A minibinder against the C-terminal domain of BclA

The surface that this binder covers on its target, a BclA C-terminal domain-containing protein, is mostly β-strand. It offers backbone groups for hydrogen bonding and a nonpolar patch of isoleucine, methionine and leucine, along with glutamines, a threonine, an arginine and a tyrosine on a short helix.

Target sequence: MPPDNPSTVAVGADVSFPSDGPIGGTNITRTSASSFTLGAIGTYQVLFQVSVSEAGQLILTLNASELAYTVVGRATGTSQIIGMALVTTTTINSVLTVRNPSGNSTALTITANAGGTRAVSAHLVITQIG

Starting binder, 69 residues: PVRVKFTDVDDISLEEMRRILRAALREAGGDELAIEFDPPSNSPESQAKMQRFMEVATEVIREVVRELQ

Backbone model:
Amino acid sequence: MPPDNPSTVAVGADVSFPSDGPIGGTNITRTSASSFTLGAIGTYQVLFQVSVSEAGQLILTLNASELAYTVVGRATGTSQIIGMALVTTTTINSVLTVRNPSGNSTALTITANAGGTRAVSAHLVITQIG
Amino acid sequence: PVRVKFTDVDDISLEEMRRILRAALREAGGDELAIEFDPPSNSPESQAKMQRFMEVATEVIREVVRELQ
């Protein structure tokens, strides 16, 4: 059964990623479809690409708090939201998610890859760099 | 925190993007920085350039973080 990636991400909800997506290093653990635990205190490079049908924004959260400086978005529908951020943690086992920010007015529809390729509609890469 | 937005990958060279990003990373001290990219056009050239942009951004981050250590 292919990984579940819900067709919509409600305002304030987190994006789900495939269970076998790229996660860099042993210090980073996927703890749910939408959450990733950053084991060590440090600085992490986070890249996300999410294909959506609507105009909208995405933001990173750390320990359920939205990191305002990380917000990225597109004003036009049927596009990719592409962002990269450096995130510094101050506690072990901090939890990172990608969220449809609580201030948005629209749920986001994530396009799934139906063609049988290994490409996915939601892509997340996390690497510890310091 | 420092934010950088690249709004038109077809109108900026990789060299200029690299220079801008290095300055932003040094301003941020290798901490709290975000980069926003507009998606490329559908042309193969624009798609390839976007991928190269993301590779260059990763290389620059690595370089600057090492320099700041």

The binder's second strand pairs with the target backbone to backbone, its Leu33, Ile35 and Phe37 bonding to target Leu86, Met84 and Ile82, respectively. Its second helix lies across target Gln45, Leu47, Gln49, Met84 and Leu86. Every structure and binding effect described here is computed, not measured. Each mutant is compared with the parent, the best design up to that point, and all swaps are in the binder.

Glutamine in place of Glu32 leaves computed binding about the same. Either side chain, on the second strand, rests against target Tyr69, which suggests that this contact does not need a negative charge. The parent keeps its glutamate.

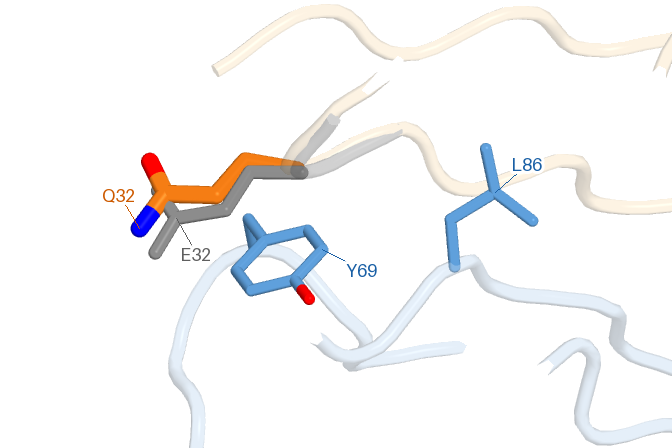
Glutamine in place of Glu32 near target Tyr69 and Leu86, with the old side chain gray, the new one orange and target residues blue. In every panel, a dashed line is a polar contact in that particular model; the text follows the consensus of the predictions, so the two can differ.

With valine in place of both Leu33 and Phe37, computed binding goes down. Val33 keeps the backbone bond to target Leu86 and packs against that residue, but Val37 loses the backbone bond to target Ile82 and hardly reaches it. The loss at position 37 is the likelier cause, although the swaps are not tested separately.

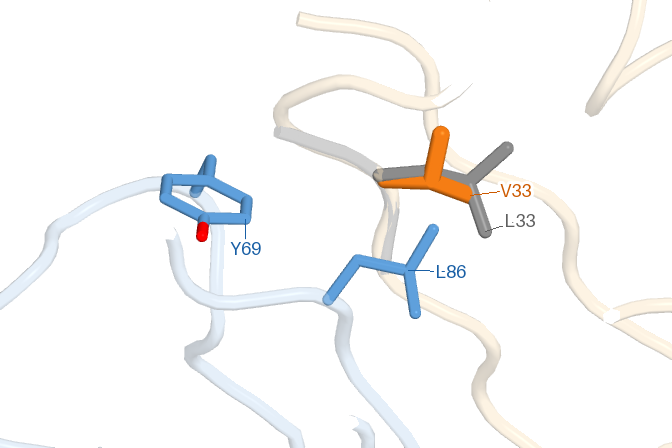
Valine in place of Leu33, with target Tyr69 and Leu86.

Tryptophan in place of Arg3, together with phenylalanine in place of Ile35, is expected to reduce affinity sharply. In the parent, Arg3 reaches from the first strand to hydrogen-bond with the backbone of target Tyr69 and Val71, while Ile35 lies against target Met84. The mutant cannot be placed reliably on the target, so crowding by the larger rings is only a possible explanation.

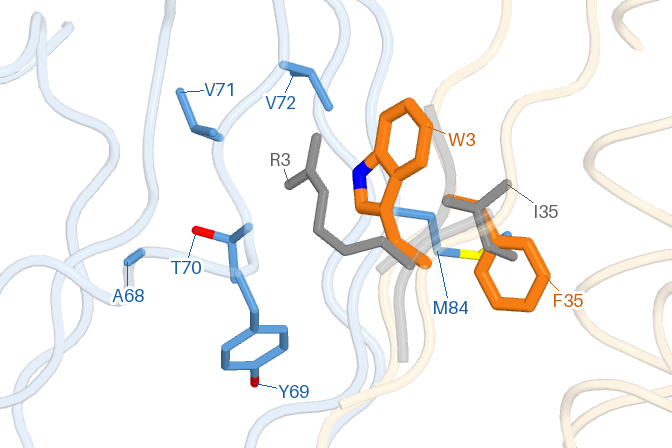
Phenylalanine in place of Ile35 and tryptophan in place of Arg3, with target Ala68 through Val72 and Met84.

Isoleucine in place of Glu32 and valine in place of Ala34 are together expected to hurt. Both still touch target Tyr69, but the binder shifts. Its Leu33 gains contact with target Met84, and its Pro40 with target Gln80 and Ile82. Meanwhile Pro1 leaves target Tyr69, Asp31 loses its hydrogen bond to target Thr88, and Phe37 loses its backbone bond to target Ile82. The branched side chains may fit poorly in the original alignment.

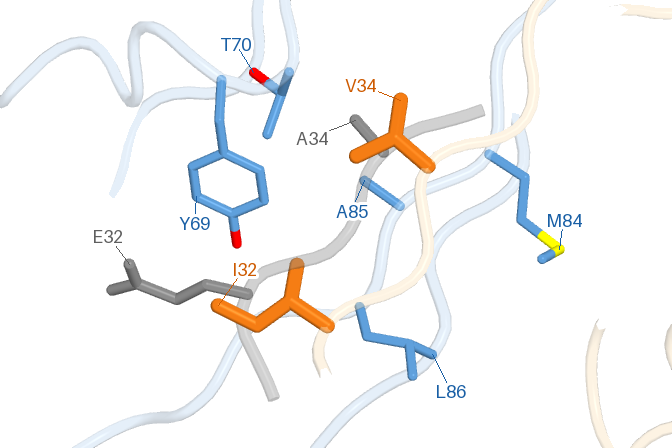
Valine in place of Ala34 and isoleucine in place of Glu32, near target Tyr69, Thr70 and Met84 through Leu86.

Computed binding goes down steeply with tryptophan in place of Ile35 and isoleucine in place of Glu36. The original residues sit in the middle of the paired strand, against target Met84 and Val72, and the mutant yields no dependable model of the complex. As before, an aromatic ring at position 35 accompanies a large loss, hinting at limited room there.

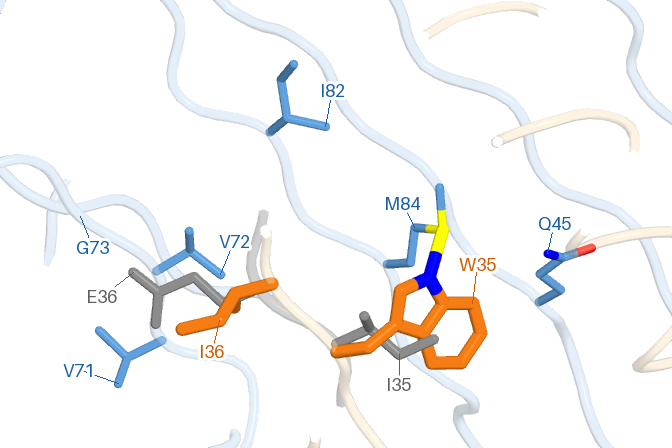
Tryptophan in place of Ile35 and isoleucine in place of Glu36, near target Gln45, Val72, Ile82 and Met84.

Glutamine in place of Glu36 is expected to enhance affinity. It keeps the contact with target Val72 and adds a hydrogen bond to the backbone of target Gly73. An amide can donate a hydrogen bond where a charged carboxylate cannot, which plausibly explains the gain from a side chain of nearly the same shape. This mutant becomes the parent.

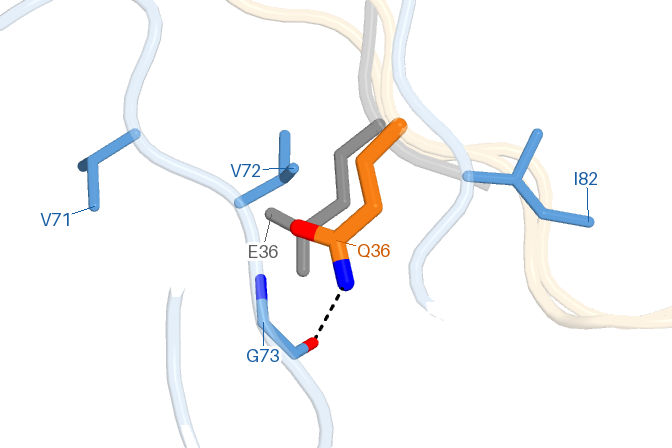
Glutamine in place of Glu36, with target Val71, Val72, Gly73 and Ile82.

A mutant with alanine in place of Leu33 and tyrosine in place of Phe37 is expected to lose much affinity. In the parent, Leu33 covers target Leu86, and Phe37 lies over target Ile82 and Met84. How the mutant would sit is uncertain. Alanine removes nonpolar surface and tyrosine brings a hydroxyl toward a greasy patch, so either could be costly.

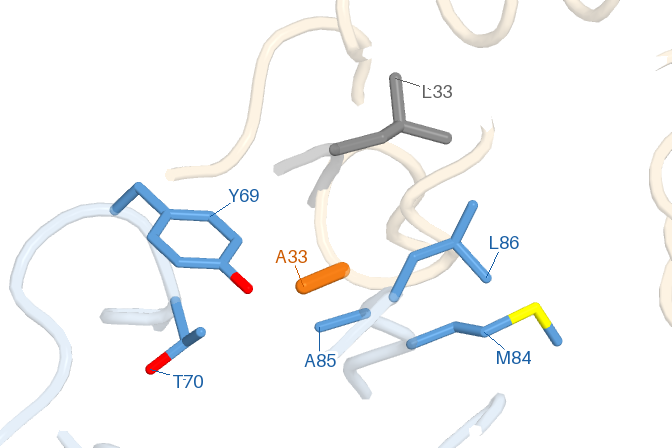
Alanine in place of Leu33, overlaid on the parent's bound position, near target Tyr69, Met84 and Leu86.

Leucine in place of Ala34, combined with asparagine in place of Phe37, is expected to hurt badly. Leu34 trades alanine's contact with target Tyr69 for target Thr70, Val72 and Ala85. The small, polar Asn37 only grazes target Ile82, giving up the backbone bond and the ring's packing. The new leucine contacts apparently fail to compensate, and may themselves be a strain.

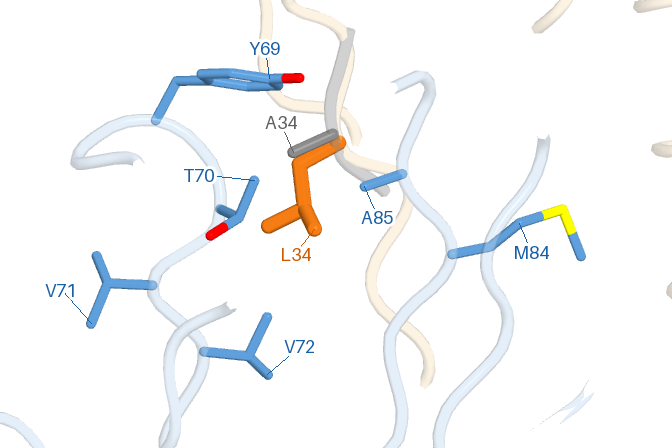
Leucine in place of Ala34, near target Tyr69, Thr70, Val72 and Ala85.

Serine in place of Pro1 and glutamate in place of Asp38 send computed binding down. Both loop positions keep their partners: Ser1 rests on target Tyr69, and Glu38 forms the salt bridge with target Arg74. The contacts do not explain the decline.

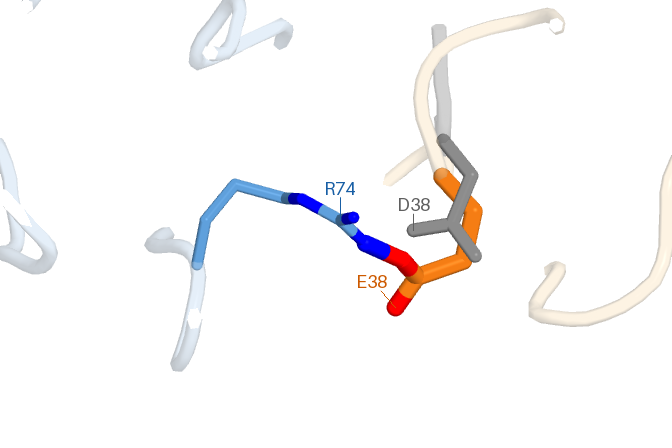
Glutamate in place of Asp38, with target Arg74.

Leucine in place of Asp31, with threonine in place of the binder's terminal Gln69, is expected to reduce affinity. The loop residue Asp31 hydrogen-bonds to target Thr88, whereas leucine, whose side chain cannot do so, merely brushes target Thr43, Leu86 and Thr88. Neither terminal residue has a lasting contact with the target, so suspicion falls on the lost bond.

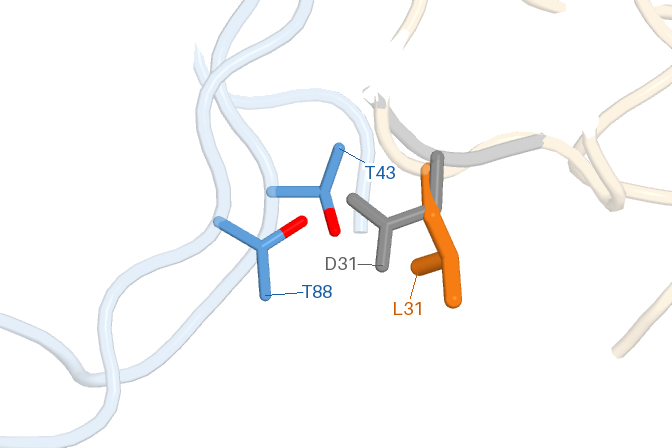
Leucine in place of Asp31, with target Thr43 and Thr88.

With leucine in place of Gln47, on the binder's second helix, computed binding goes far down. Neither side chain holds the target steadily, and the changes appear elsewhere: binder Met50 and Ile61 gain packing against target Ile82 and Met84, respectively, while Phe37 loses its backbone bond to target Ile82. In this parent, the helix may resettle at the expense of strand pairing.

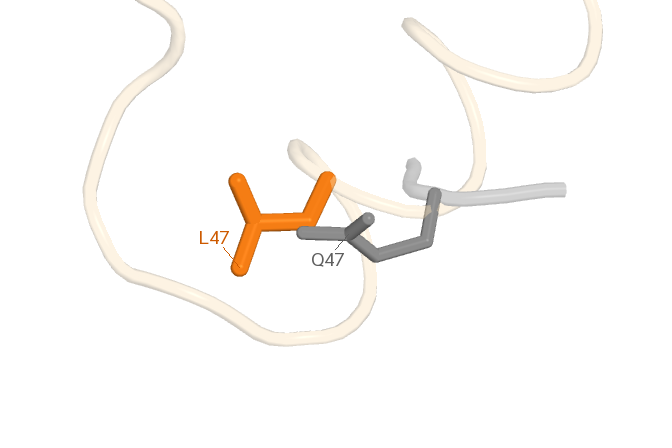
Leucine in place of Gln47, with no target residue near enough to be drawn.

Tryptophan in place of Asp38 and histidine in place of Met54 are expected to reduce affinity greatly. Trp38 lies against target Arg74 but cannot form a salt bridge. On the second helix, His54 keeps methionine's contact with target Leu47 and loses the one with target Gln49. Both the missing charge and the less flexible side chain could contribute.

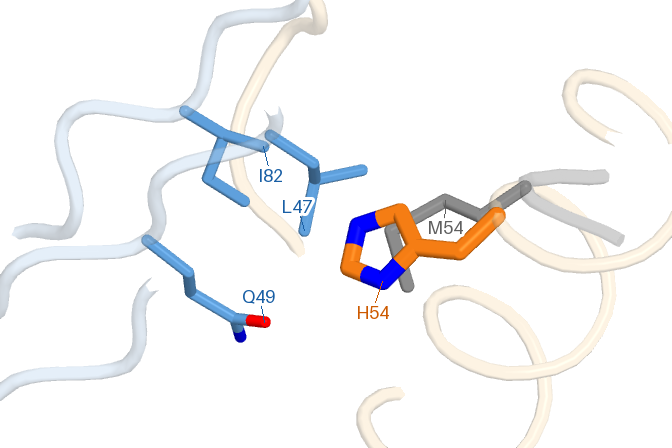
Histidine in place of Met54, with target Leu47, Gln49 and Ile82.

Putting leucine in place of Glu32 and arginine in place of Asp38 is expected to hurt severely. The parent uses these positions to meet target Tyr69 and Arg74, and no trustworthy arrangement emerges for the mutant. Repulsion between Arg38 and target Arg74 is a reasonable guess, though the leucine's share is unknown.

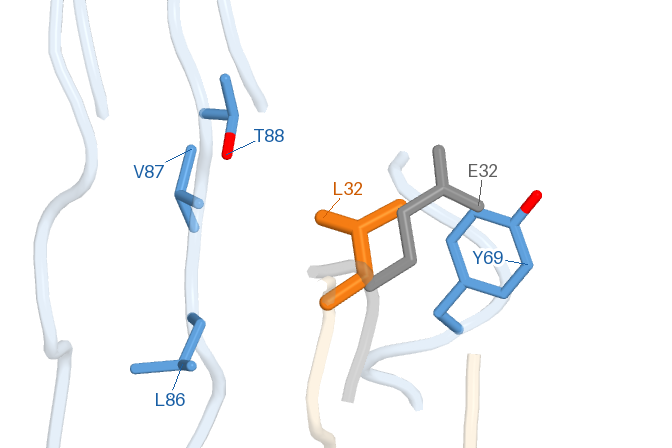
Leucine in place of Glu32, with target Tyr69, Leu86, Val87 and Thr88.

With lysine in place of Asp31 and glycine in place of Ala34, computed binding goes up. Lys31 hydrogen-bonds to target Thr88 through its own backbone and also packs against it. Gly34 gives up alanine's packing against target Tyr69 and only skims that residue, Met84 and Ala85. The long lysine may add useful contact, or glycine may let the strand settle more easily. Both swaps pass into the new parent.

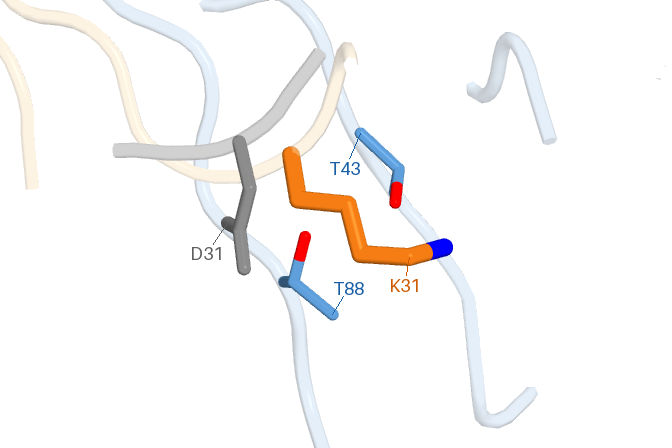
Lysine in place of Asp31, with target Thr43 and Thr88.

Glutamine in place of Glu32, now with arginine in place of Glu59, is expected to make little difference. Position 32 again stays against target Tyr69, and position 59, on the second helix, has no persistent partner on the target with either charge. Neither swap is kept.

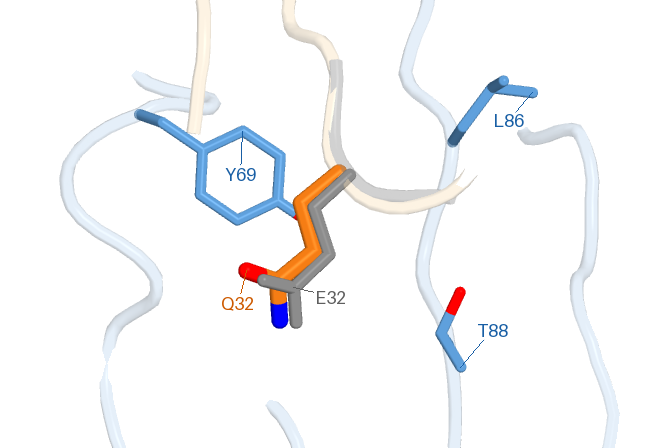
Glutamine in place of Glu32, with target Tyr69, Leu86 and Thr88.

Leucine in place of Gln47 and glutamine in place of Arg62 leave computed binding essentially level, and the parent stands. On the second helix, Gln62 loses arginine's contact with target Ile129, and Leu47 remains without a steady partner. Elsewhere, binder Asn42 gains a hydrogen bond to the backbone of target Thr78. The earlier penalty for this leucine does not reappear, so its effect seems to depend on the surrounding sequence.

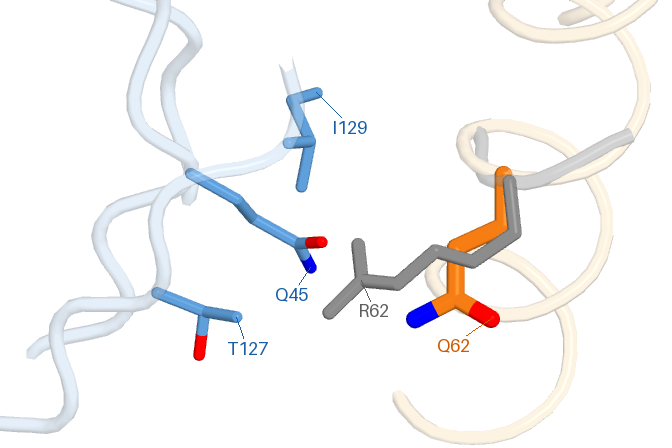
Glutamine in place of Arg62, with target Gln45, Thr127 and Ile129.

Serine in place of Pro1, this time with valine in place of Leu25, is expected to help. Ser1 touches target Tyr69 as proline does, and Val25, on the first helix, loses leucine's faint contact with target Leu86. These contacts offer no clear reason for the gain, and neither swap can be credited alone. Both are carried forward.

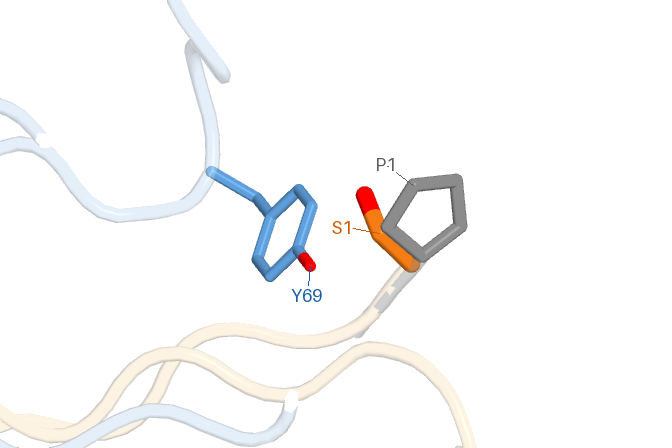
Serine in place of Pro1, with target Tyr69.

Isoleucine in place of Lys31 is expected to reduce affinity. The backbone hydrogen bond to target Thr88 survives, while binder Arg3 gains a bond to the backbone of target Tyr69 and binder Ile61 loses its packing against target Gln45. The side chain therefore seems to matter beyond the backbone bond, and a branched, nonpolar one may suit this loop poorly.

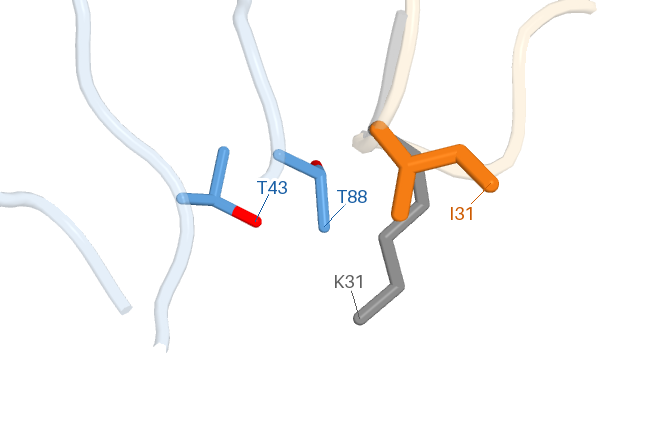
Isoleucine in place of Lys31, with target Thr43 and Thr88.

The best design overall carries Ser1, Val25, Lys31, Gly34 and Gln36, and its computed binding is far better than that of the starting binder. Its interface is predicted with confidence.

Final sequence: SVRVKFTDVDDISLEEMRRILRAAVREAGGKELGIQFDPPSNSPESQAKMQRFMEVATEVIREVVRELQ

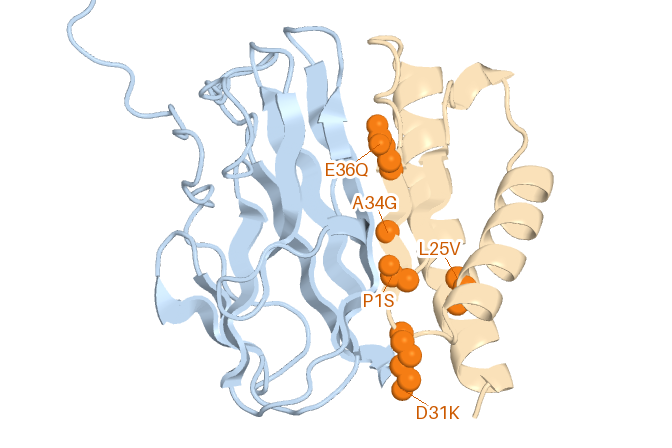
The whole final complex, with the target pale blue, the binder pale orange and side chains that differ from the start as orange spheres.

The predictions favor a binder whose strand pairs with target Ile82, Met84 and Leu86 and covers them with nonpolar side chains: phenylalanine at 37, isoleucine at 35 and leucine at 33. Between these, they favor a very small residue at 34 and glutamine at 36, whose bond to target Gly73 accompanies the only gain traced to a single swap. At the ends of the strand, lysine at 31 suits target Thr88 and aspartate at 38 complements target Arg74, while position 32 accepts glutamate or glutamine against target Tyr69. On the second helix, Met54, Ala57 and Ile61 supply further nonpolar packing, and Thr58 hydrogen-bonds to target Gln45.

The predictions disfavor aromatic rings at 35, smaller residues at 33, smaller or more polar residues at 37, branched nonpolar residues at 31, 32 and 34, and replacement of Asp38. Most of these cautions come from paired swaps, so they are less certain for any one position than for the combinations tried.